# Minibinder contacts on a putative DNA-binding protein

The target is a putative DNA-binding protein from Pseudomonadota. Its site is mostly helical, with hydrophobic side chains bordered by charged ones, and faces a three-helix binder of 70 residues. All structures and binding effects described here are computed, not measured.

Target sequence: MKSPINQTVGRAMAKWRKVSGLTQAQLAERLNLSLDAVSRLERGNIALTVERLVELAEIFGCETADLLGEGSTRVRDQAVRLESLLGRLDEEERVGLLDLVGKMVDWKRG

Starting binder: SSDLEDESFEELKRDLAEWMKKAEEKRPLSPEQREKLAAIEAFIESDDPEDGFETLVVAIEAIVKVLASN

Folding the sequences together gives this model.
Amino acid sequence: MKSPINQTVGRAMAKWRKVSGLTQAQLAERLNLSLDAVSRLERGNIALTVERLVELAEIFGCETADLLGEGSTRVRDQAVRLESLLGRLDEEERVGLLDLVGKMVDWKRG
Amino acid sequence: SSDLEDESFEELKRDLAEWMKKAEEKRPLSPEQREKLAAIEAFIESDDPEDGFETLVVAIEAIVKVLASN
């Protein structure tokens, strides 16, 4: 039985692996897993343990929430996360990033 | 048409890469941070239009985390 959370985590795992510059084989080596096991994890066919989730976050330099695909779906929680990220940027960077996000939303909606 | 959507996505990728380059130039970055940004740039350049929006979202989060790390 496929689990929606396993599929969500698997997709996030693949994206963060790719953004980290790692192949599935390289990630498998770091986790001491077979290539096939990593492939199954990314497709959502088997579940990650909590210990593995923490290990992946450390490898990717992200938070476990990034891998769960849900830090939260509530707008307030998403706004707090955005505020933290924007707070690390200067004003020019914030304006430019917000302009880009607006373009991305327009593109998504068609 | 899909040609227009492809051009818009490529423009978004270019705009994100330019934003990242400007932000990178404002900071002293370690060799490790520079390697991470290079990997993110390669990720942005991937030709996977099915996941384009998610690709840009992940890329933005990754870039900001690198720029904010010290």
């Amino acid at each position: 039985m496929k689990s929606p959370i396993n599929q969500t985590v698997g997709r996030a795992m693949a994206k963060w692996r790719k953004v980290s510059g790692l192949t599935q084989a390289q990630l498998a080596e770091r986790l001491n897993l077979s290539l096939d096991a990593v492939s199954r994890l990314e497709r959502g066919n088997i579940a990650l343990t909590v210990e593995r989730l923490v290990e992946l976050a450390e490898i990717f330099g992200c938070e476990t929430a990034d891998l769960l695909g849900e830090g939260s779906t509530r707008v307030r929680d998403q706004a707090v996360r955005l505020e933290s990220l924007l707070g690390r940027l200067d004003e020019e960077e914030r304006v430019g990033l917000l302009d880009l996000v607006g373009k991305m939303v327009d593109w998504k909606r068609g | 048409s899909s040609d227009l959507e492809d051009e818009s996505f490529e423009e978004l990728k270019r705009d994100l890469a330019e934003w990242m380059k400007k932000a990178e130039e404002k900071r002293p970055l370690s060799p490790e941070q520079r390697e991470k940004l290079a990997a993110i740039e390669a990720f942005i350049e991937s030709d996977d239009p099915e996941d384009g929006f998610e690709t840009l979202v992940v890329a933005i989060e990754a870039i900001v985390k690198v720029l904010a790390s010290n």

Each variant is built on and compared with the reference, the best design so far, initially the starting binder. Mutations are always in the binder.

## The ends of helices 1 and 3, and their neighbors

The first variant combines Lys26 to His with Lys65 to Glu. Lys26 forms salt bridges with target Asp90 and Glu92, and Lys65 with target Asp66. Predicted affinity stands about level with the reference, which is kept. His26 only grazes target Glu92, while Glu65 pairs with target Arg88, so lost and gained charge interactions may cancel.

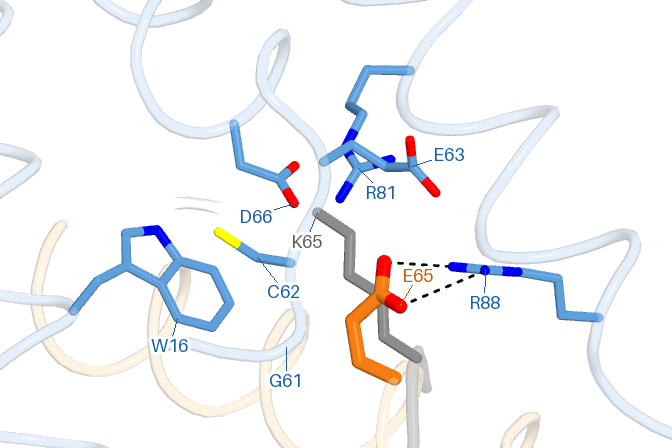
Lys65 to Glu near target Asp66, Arg81 and Arg88, with the old side chain gray, the new one orange and target residues blue. The close-ups each come from a single predicted structure, whose polar contacts are dashed; the text counts only contacts that most of the models share.

Lys26 to His is next paired with Ala39 to His, where alanine only brushes target residues 18 to 21. With both present, the binder's hold is predicted to tighten, and this variant becomes the reference. His26 hydrogen-bonds to target Asp90, and His39 packs against target Gly21. The larger ring may fill space that alanine leaves open, although neither mutation is tested alone.

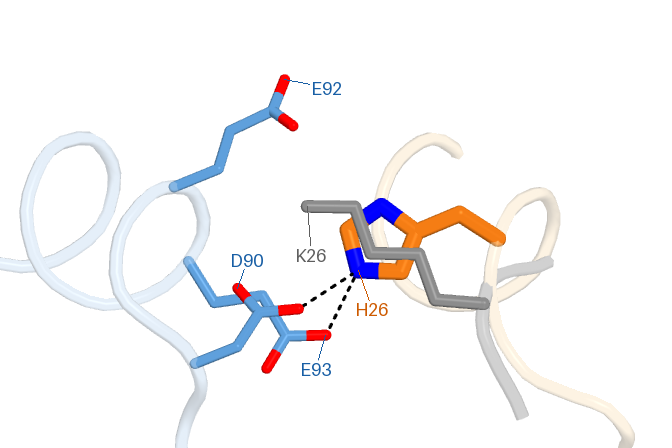
Lys26 to His beside target Asp90, Glu92 and Glu93.

Ile40 to Leu, Glu61 to Ile and Lys65 to Phe replace residues contacting target Val19, Arg81 and Asp66, respectively. The computed verdict is a loss. Leu40 keeps its contact and Phe65 lies against target Cys62, Glu63 and Arg88, but Ile61 retains only target Trp16, losing Leu85. Two salt bridges also disappear, and no single cause stands out.

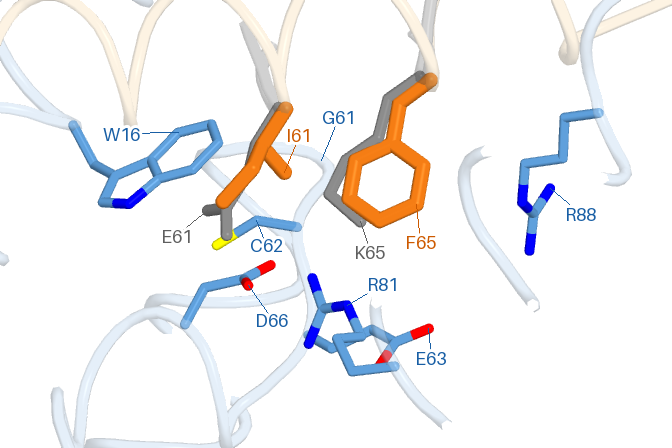
Lys65 to Phe and Glu61 to Ile near target Trp16, Asp66 and Arg81.

Arg27 to Lys comes with Val57 to Arg. Arg27 pairs with target Glu93 and hydrogen-bonds to the target's Arg88 backbone, while Val57 grazes target Arg81 and Met104. The prediction flags a possible affinity loss. Lys27 keeps only the salt bridge, and Arg57 finds no lasting partner. Arginine's broader head group may serve both partners at position 27 better than lysine can.

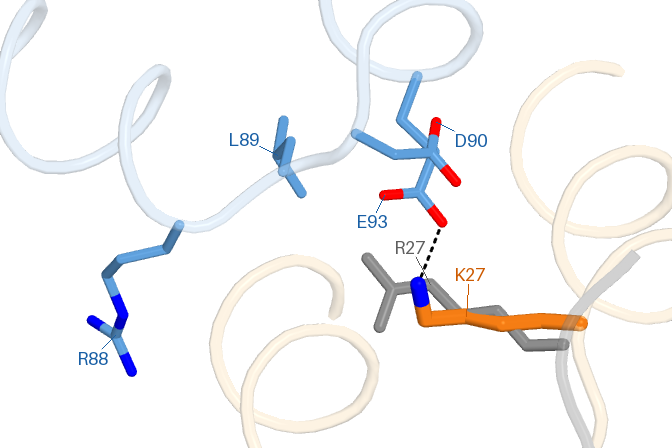
Arg27 to Lys beside target Arg88 and Glu93.

Trp19 to Ser, Arg27 to Asn and Val64 to Trp follow. Trp19 lies against target Leu89, Gly96 and Leu97, Arg27 pairs with target Glu93, and Val64 meets target Leu85, Arg88 and Leu89. In simulations, the variant is predicted to bind far less favorably than the reference, with no reliable placement. Removing one large ring and crowding in another could each disrupt this hydrophobic patch.

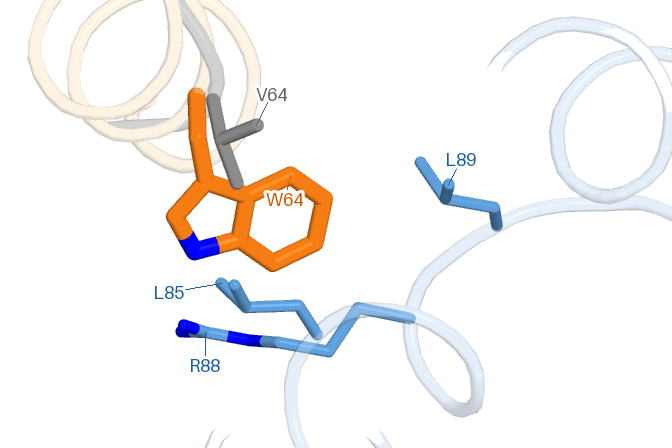
Val64 to Trp near target Leu85, Arg88 and Leu89.

## Helix 2 and the first half of helix 3

Phe43 to Tyr changes a ring resting on target Lys18 and Val19, and Glu50 to Arg changes a loop residue without a steady partner. Predicted affinity stays about level, and the reference is unchanged. Tyr43 also reaches target Lys15, Arg50 remains unengaged, and binder Ile40 and Val58 lose target Val19. Packing seems redistributed rather than improved.

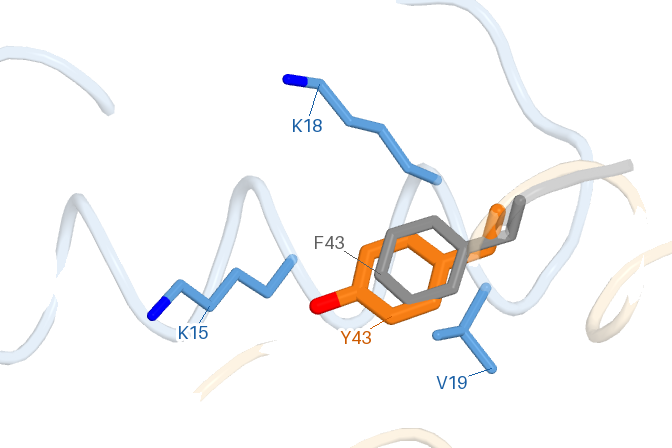
Phe43 to Tyr beside target Lys15, Lys18 and Val19.

Glu5 to Lys accompanies Val58 to Leu. Glu5 makes a backbone hydrogen bond with target Trp107, and Val58 sits against target Lys15, Trp16 and Val19. The binder's grip is expected to hold about steady, so the reference stays. Lys5 has no stable contact, while Leu58 keeps all three partners, suggesting room for a slightly larger aliphatic residue.

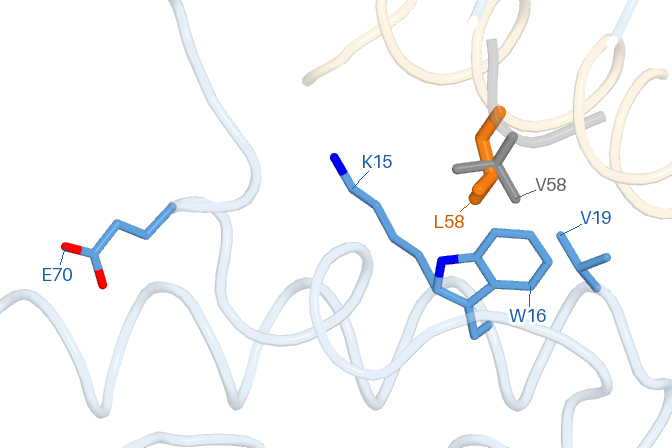
Val58 to Leu against target Lys15, Trp16 and Val19.

Asp51 to Val, Phe53 to Arg and Ile60 to His alter a salt bridge to target Arg11 and packing on target Met104, which Phe53 and Ile60 share. The modelled verdict is a large loss, with no dependable arrangement of the complex. Polar groups probably suit the methionine surface poorly, and Arg53 may be repelled by target Lys108.

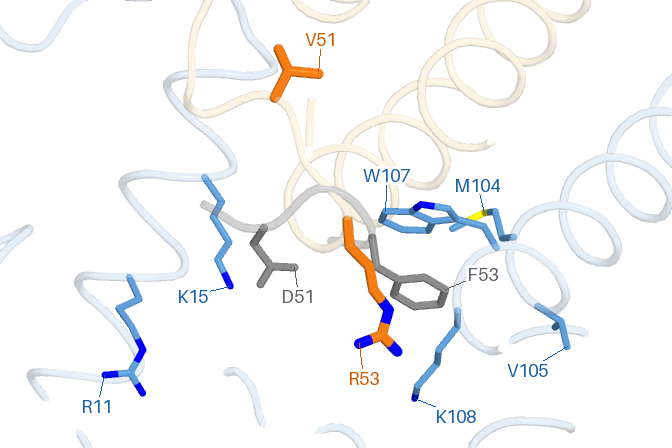
Phe53 to Arg and Asp51 to Val near target Arg11, Met104, Trp107 and Lys108.

Ala23 to Gly and Ile60 to Pro replace residues touching target Glu93 and target Leu97 and Met104, respectively. The calculation flags a large possible loss of predicted affinity. Gly23 scarcely reaches Glu93, and Pro60 keeps only Met104. Both substitutions also tend to destabilize helices, which may compound the thinner packing.

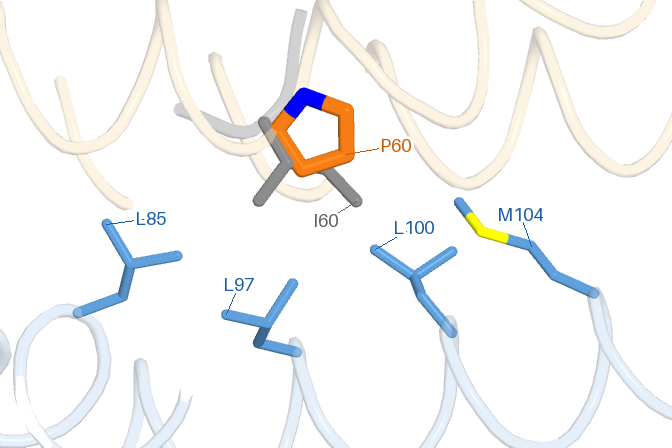
Ile60 to Pro near target Leu97 and Met104.

Phe43 to Ile is combined with Val57 to Thr, changing the ring on target Lys18 and Val19 and a marginal contact with target Arg81 and Met104. In the modelled complex, the variant is predicted to bind less favorably than the reference. Ile43 keeps only Val19, and Thr57 remains peripheral. A flat ring may cover the lysine's aliphatic stem better than a branched chain does.

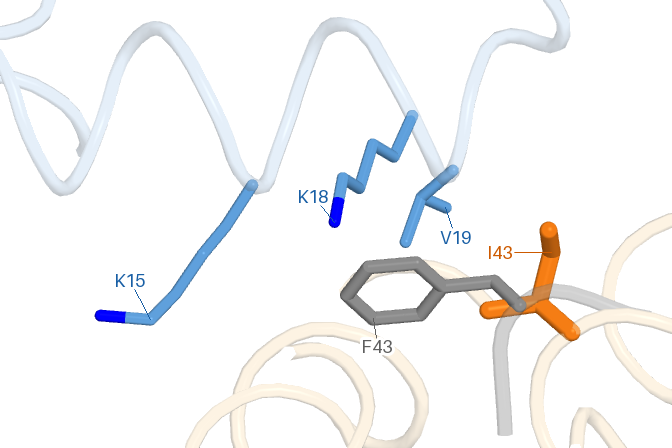
Phe43 to Ile beside target Lys15, Lys18 and Val19.

Phe43 to Tyr returns with Asp51 to Arg and Gly52 to Leu. Asp51 pairs with target Arg11, and Gly52 just reaches target Trp107. Predicted affinity stands far below that of the reference. Leu52 packs against Trp107, but Arg51 puts a positive charge beside Arg11. Because Tyr43 is tolerated earlier, this repulsion or the loss of glycine at the helix start is the likelier cause.

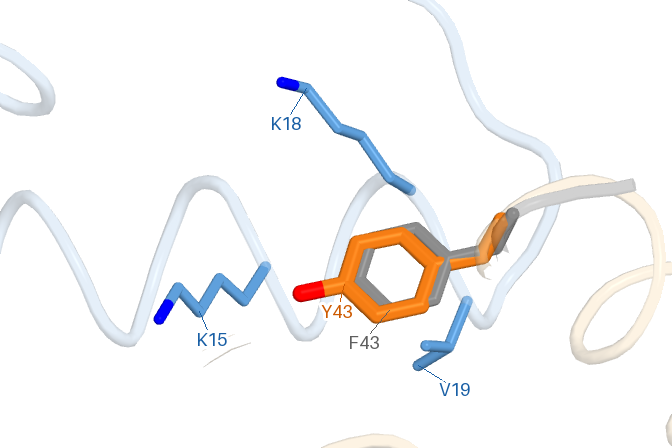
Phe43 to Tyr with target Lys15, Lys18 and Val19.

## The faces around target Trp16, Leu85 and Glu93

Ala23 to Val, His26 to Arg and Glu61 to Leu replace residues contacting target Glu93, Asp90 and Arg81, respectively. With these present, the binder's hold is predicted to loosen. Arg26 forms salt bridges with target Asp90, Glu92 and Glu93, and Val23 still meets Glu93. However, Leu61 keeps only target Trp16, and binder Val64 loses target Arg88 and Leu89. Weaker packing may outweigh the new charge pairs.

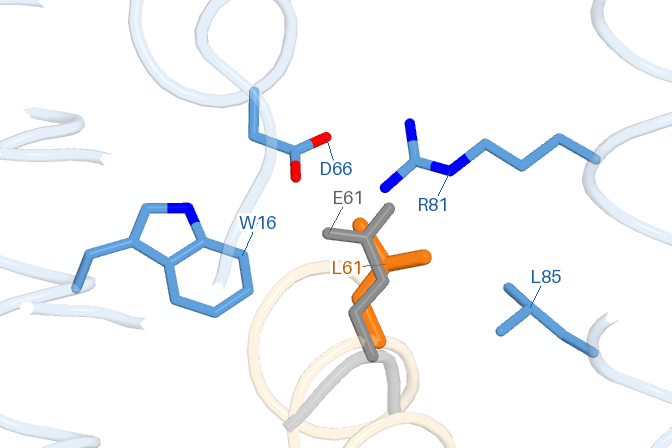
Glu61 to Leu near target Trp16, Asp66, Arg81 and Leu85.

Glu61 to Leu is then paired with Lys65 to Tyr. Both original residues touch target Trp16, and Glu61 pairs with target Arg81 while lying near the like-charged Asp66, the partner of Lys65. The computed verdict is a gain, making this the reference. Leu61 packs against target Trp16 and Leu85. Tyr65 spreads over target Trp16, Cys62, Glu63 and Arg88 and hydrogen-bonds to Asp66. Its hydroxyl may supply what Phe65 lacks, though the accompanying mutations differ.

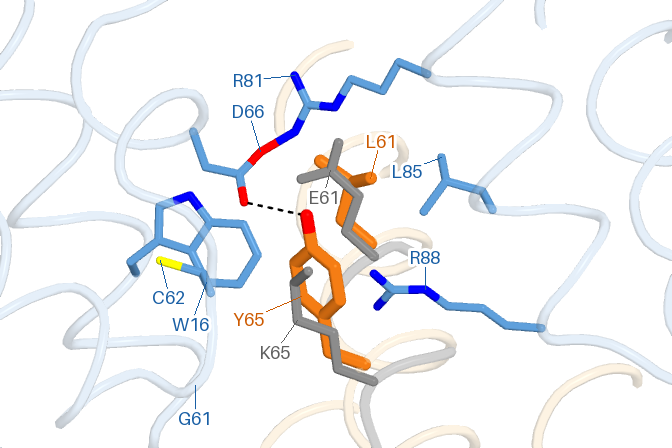
Lys65 to Tyr and Glu61 to Leu near target Trp16, Asp66 and Leu85.

Val64 to Phe and Tyr65 to Asn change the contact with target Leu85, Arg88 and Leu89 and the ring bonded to target Asp66. A large possible affinity loss is predicted. Phe64 exchanges Arg88 for target Leu97, while Asn65 hardly reaches its neighbors. Lost aromatic coverage is a plausible cause, as is excess bulk at position 64.

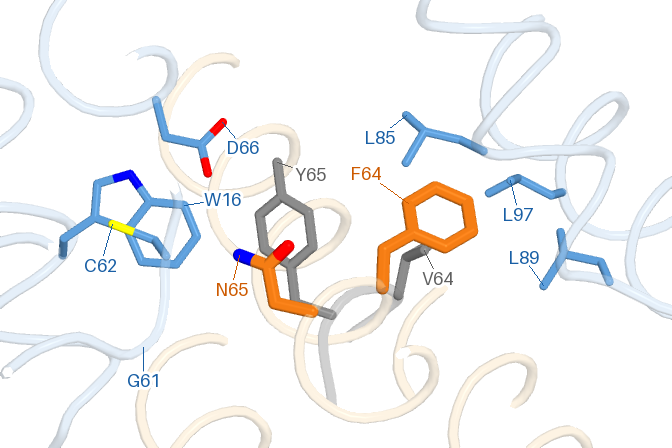
Tyr65 to Asn and Val64 to Phe near target Trp16, Asp66, Leu85 and Leu97.

Ile40 to Asp and Leu67 to Val replace a residue packed against target Val19 and one skimming target Leu89 and Glu93. In simulations, the variant is expected to bind far less favorably and has no trustworthy position on the target. Burying a carboxylate against valine is probably costly, and either mutation could disturb the binder's own fold.

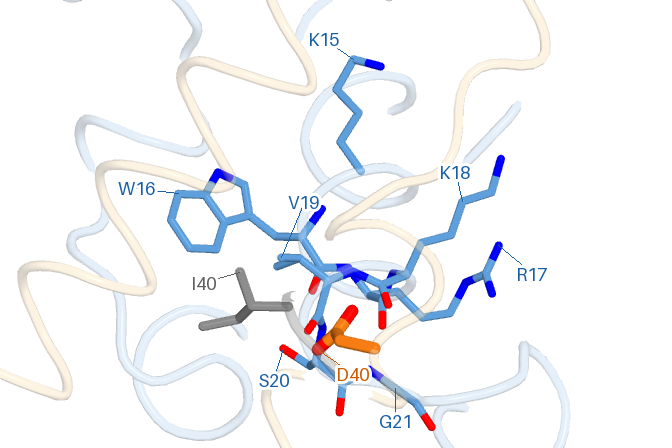
Ile40 to Asp near target Val19, with the variant laid onto the earlier design's pose.

Asp15 to Glu, His26 to Arg and Val64 to Leu are introduced together. Asp15 pairs with target Lys103, His26 hydrogen-bonds to target Asp90 and Glu93, and Val64 meets target Leu85, Arg88 and Leu89. Predicted affinity stands above that of the reference, which this variant replaces. Glu15 keeps its salt bridge and adds target Leu100, Arg26 engages all three nearby target carboxylates, and Leu64 trades Arg88 for target Leu97. Longer reach may help at each position, but Arg26 also appears in a weaker-ranked variant and cannot take sole credit.

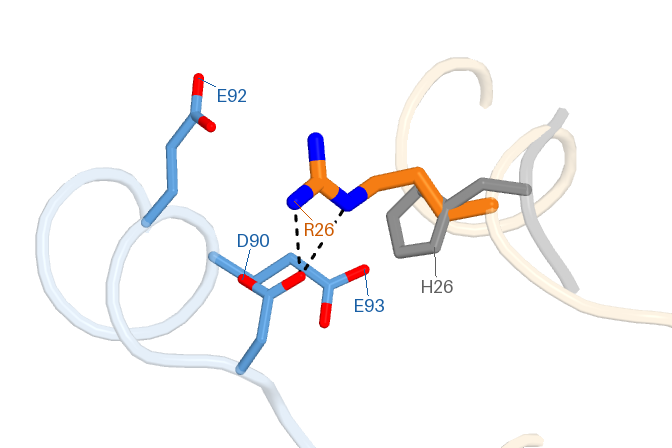
His26 to Arg beside target Asp90, Glu92 and Glu93.

Glu15 to Lys and Leu56 to Lys replace the partners of target Lys103 and Met104. With both present, the binder's hold is expected to loosen greatly, and no consistent complex emerges. Binder Lys15 would face a like charge, and Lys56 would put a charge on hydrophobic surface.

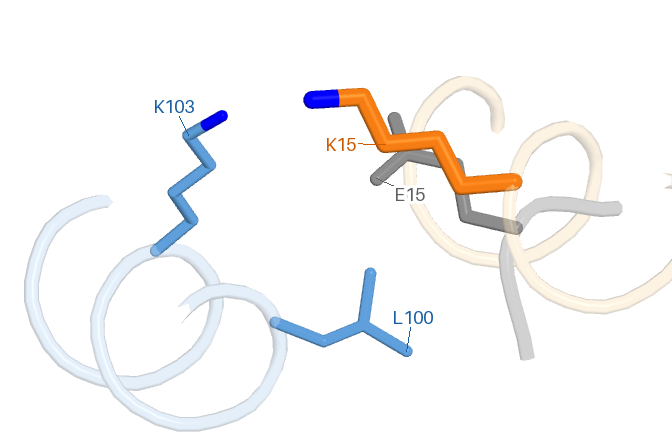
Glu15 to Lys near target Leu100 and Lys103.

## What the predictions favor

The best design carries Glu15, Arg26, His39, Leu61, Leu64 and Tyr65. It is predicted to bind far better than the starting binder, with a confidently modelled interface.

Final binder: SSDLEDESFEELKRELAEWMKKAEERRPLSPEQREKLAHIEAFIESDDPEDGFETLVVAILAILYVLASN

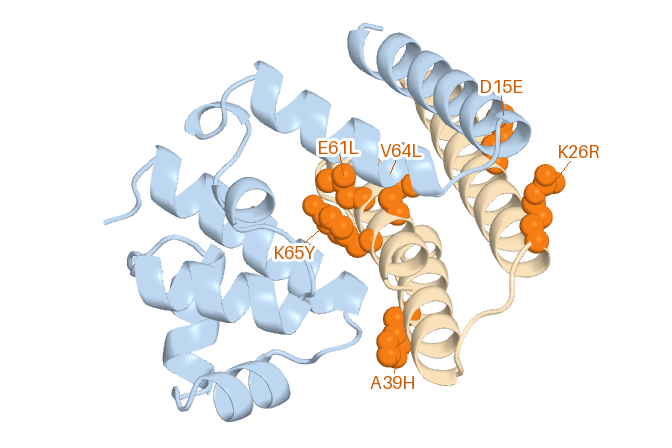
The final complex, with the target pale blue, the binder pale orange and side chains differing from the start as orange spheres.

The predictions favor continuous hydrophobic cover of the target's Leu85-to-Trp107 surface, supplied by binder Phe9, Leu12, Leu16, Trp19, Phe53, Leu56, Ile60 and Leu64. Around target Trp16 and Val19, they favor aliphatic residues at binder positions 40, 58 and 61, histidine at 39, an aromatic ring at 43, and tyrosine at 65, which both packs and hydrogen-bonds. At the edges, they favor acidic residues at 15 and 51, near target Lys103 and Arg11, and arginines at 26 and 27, facing the acidic patch around target Glu93.

Although mostly tested in combination, the features to avoid are polar or charged groups on the hydrophobic contacts, positive charge facing target Arg11 or Lys103, large rings at 64, small residues at 19 or 65, and proline or new glycine within the helices.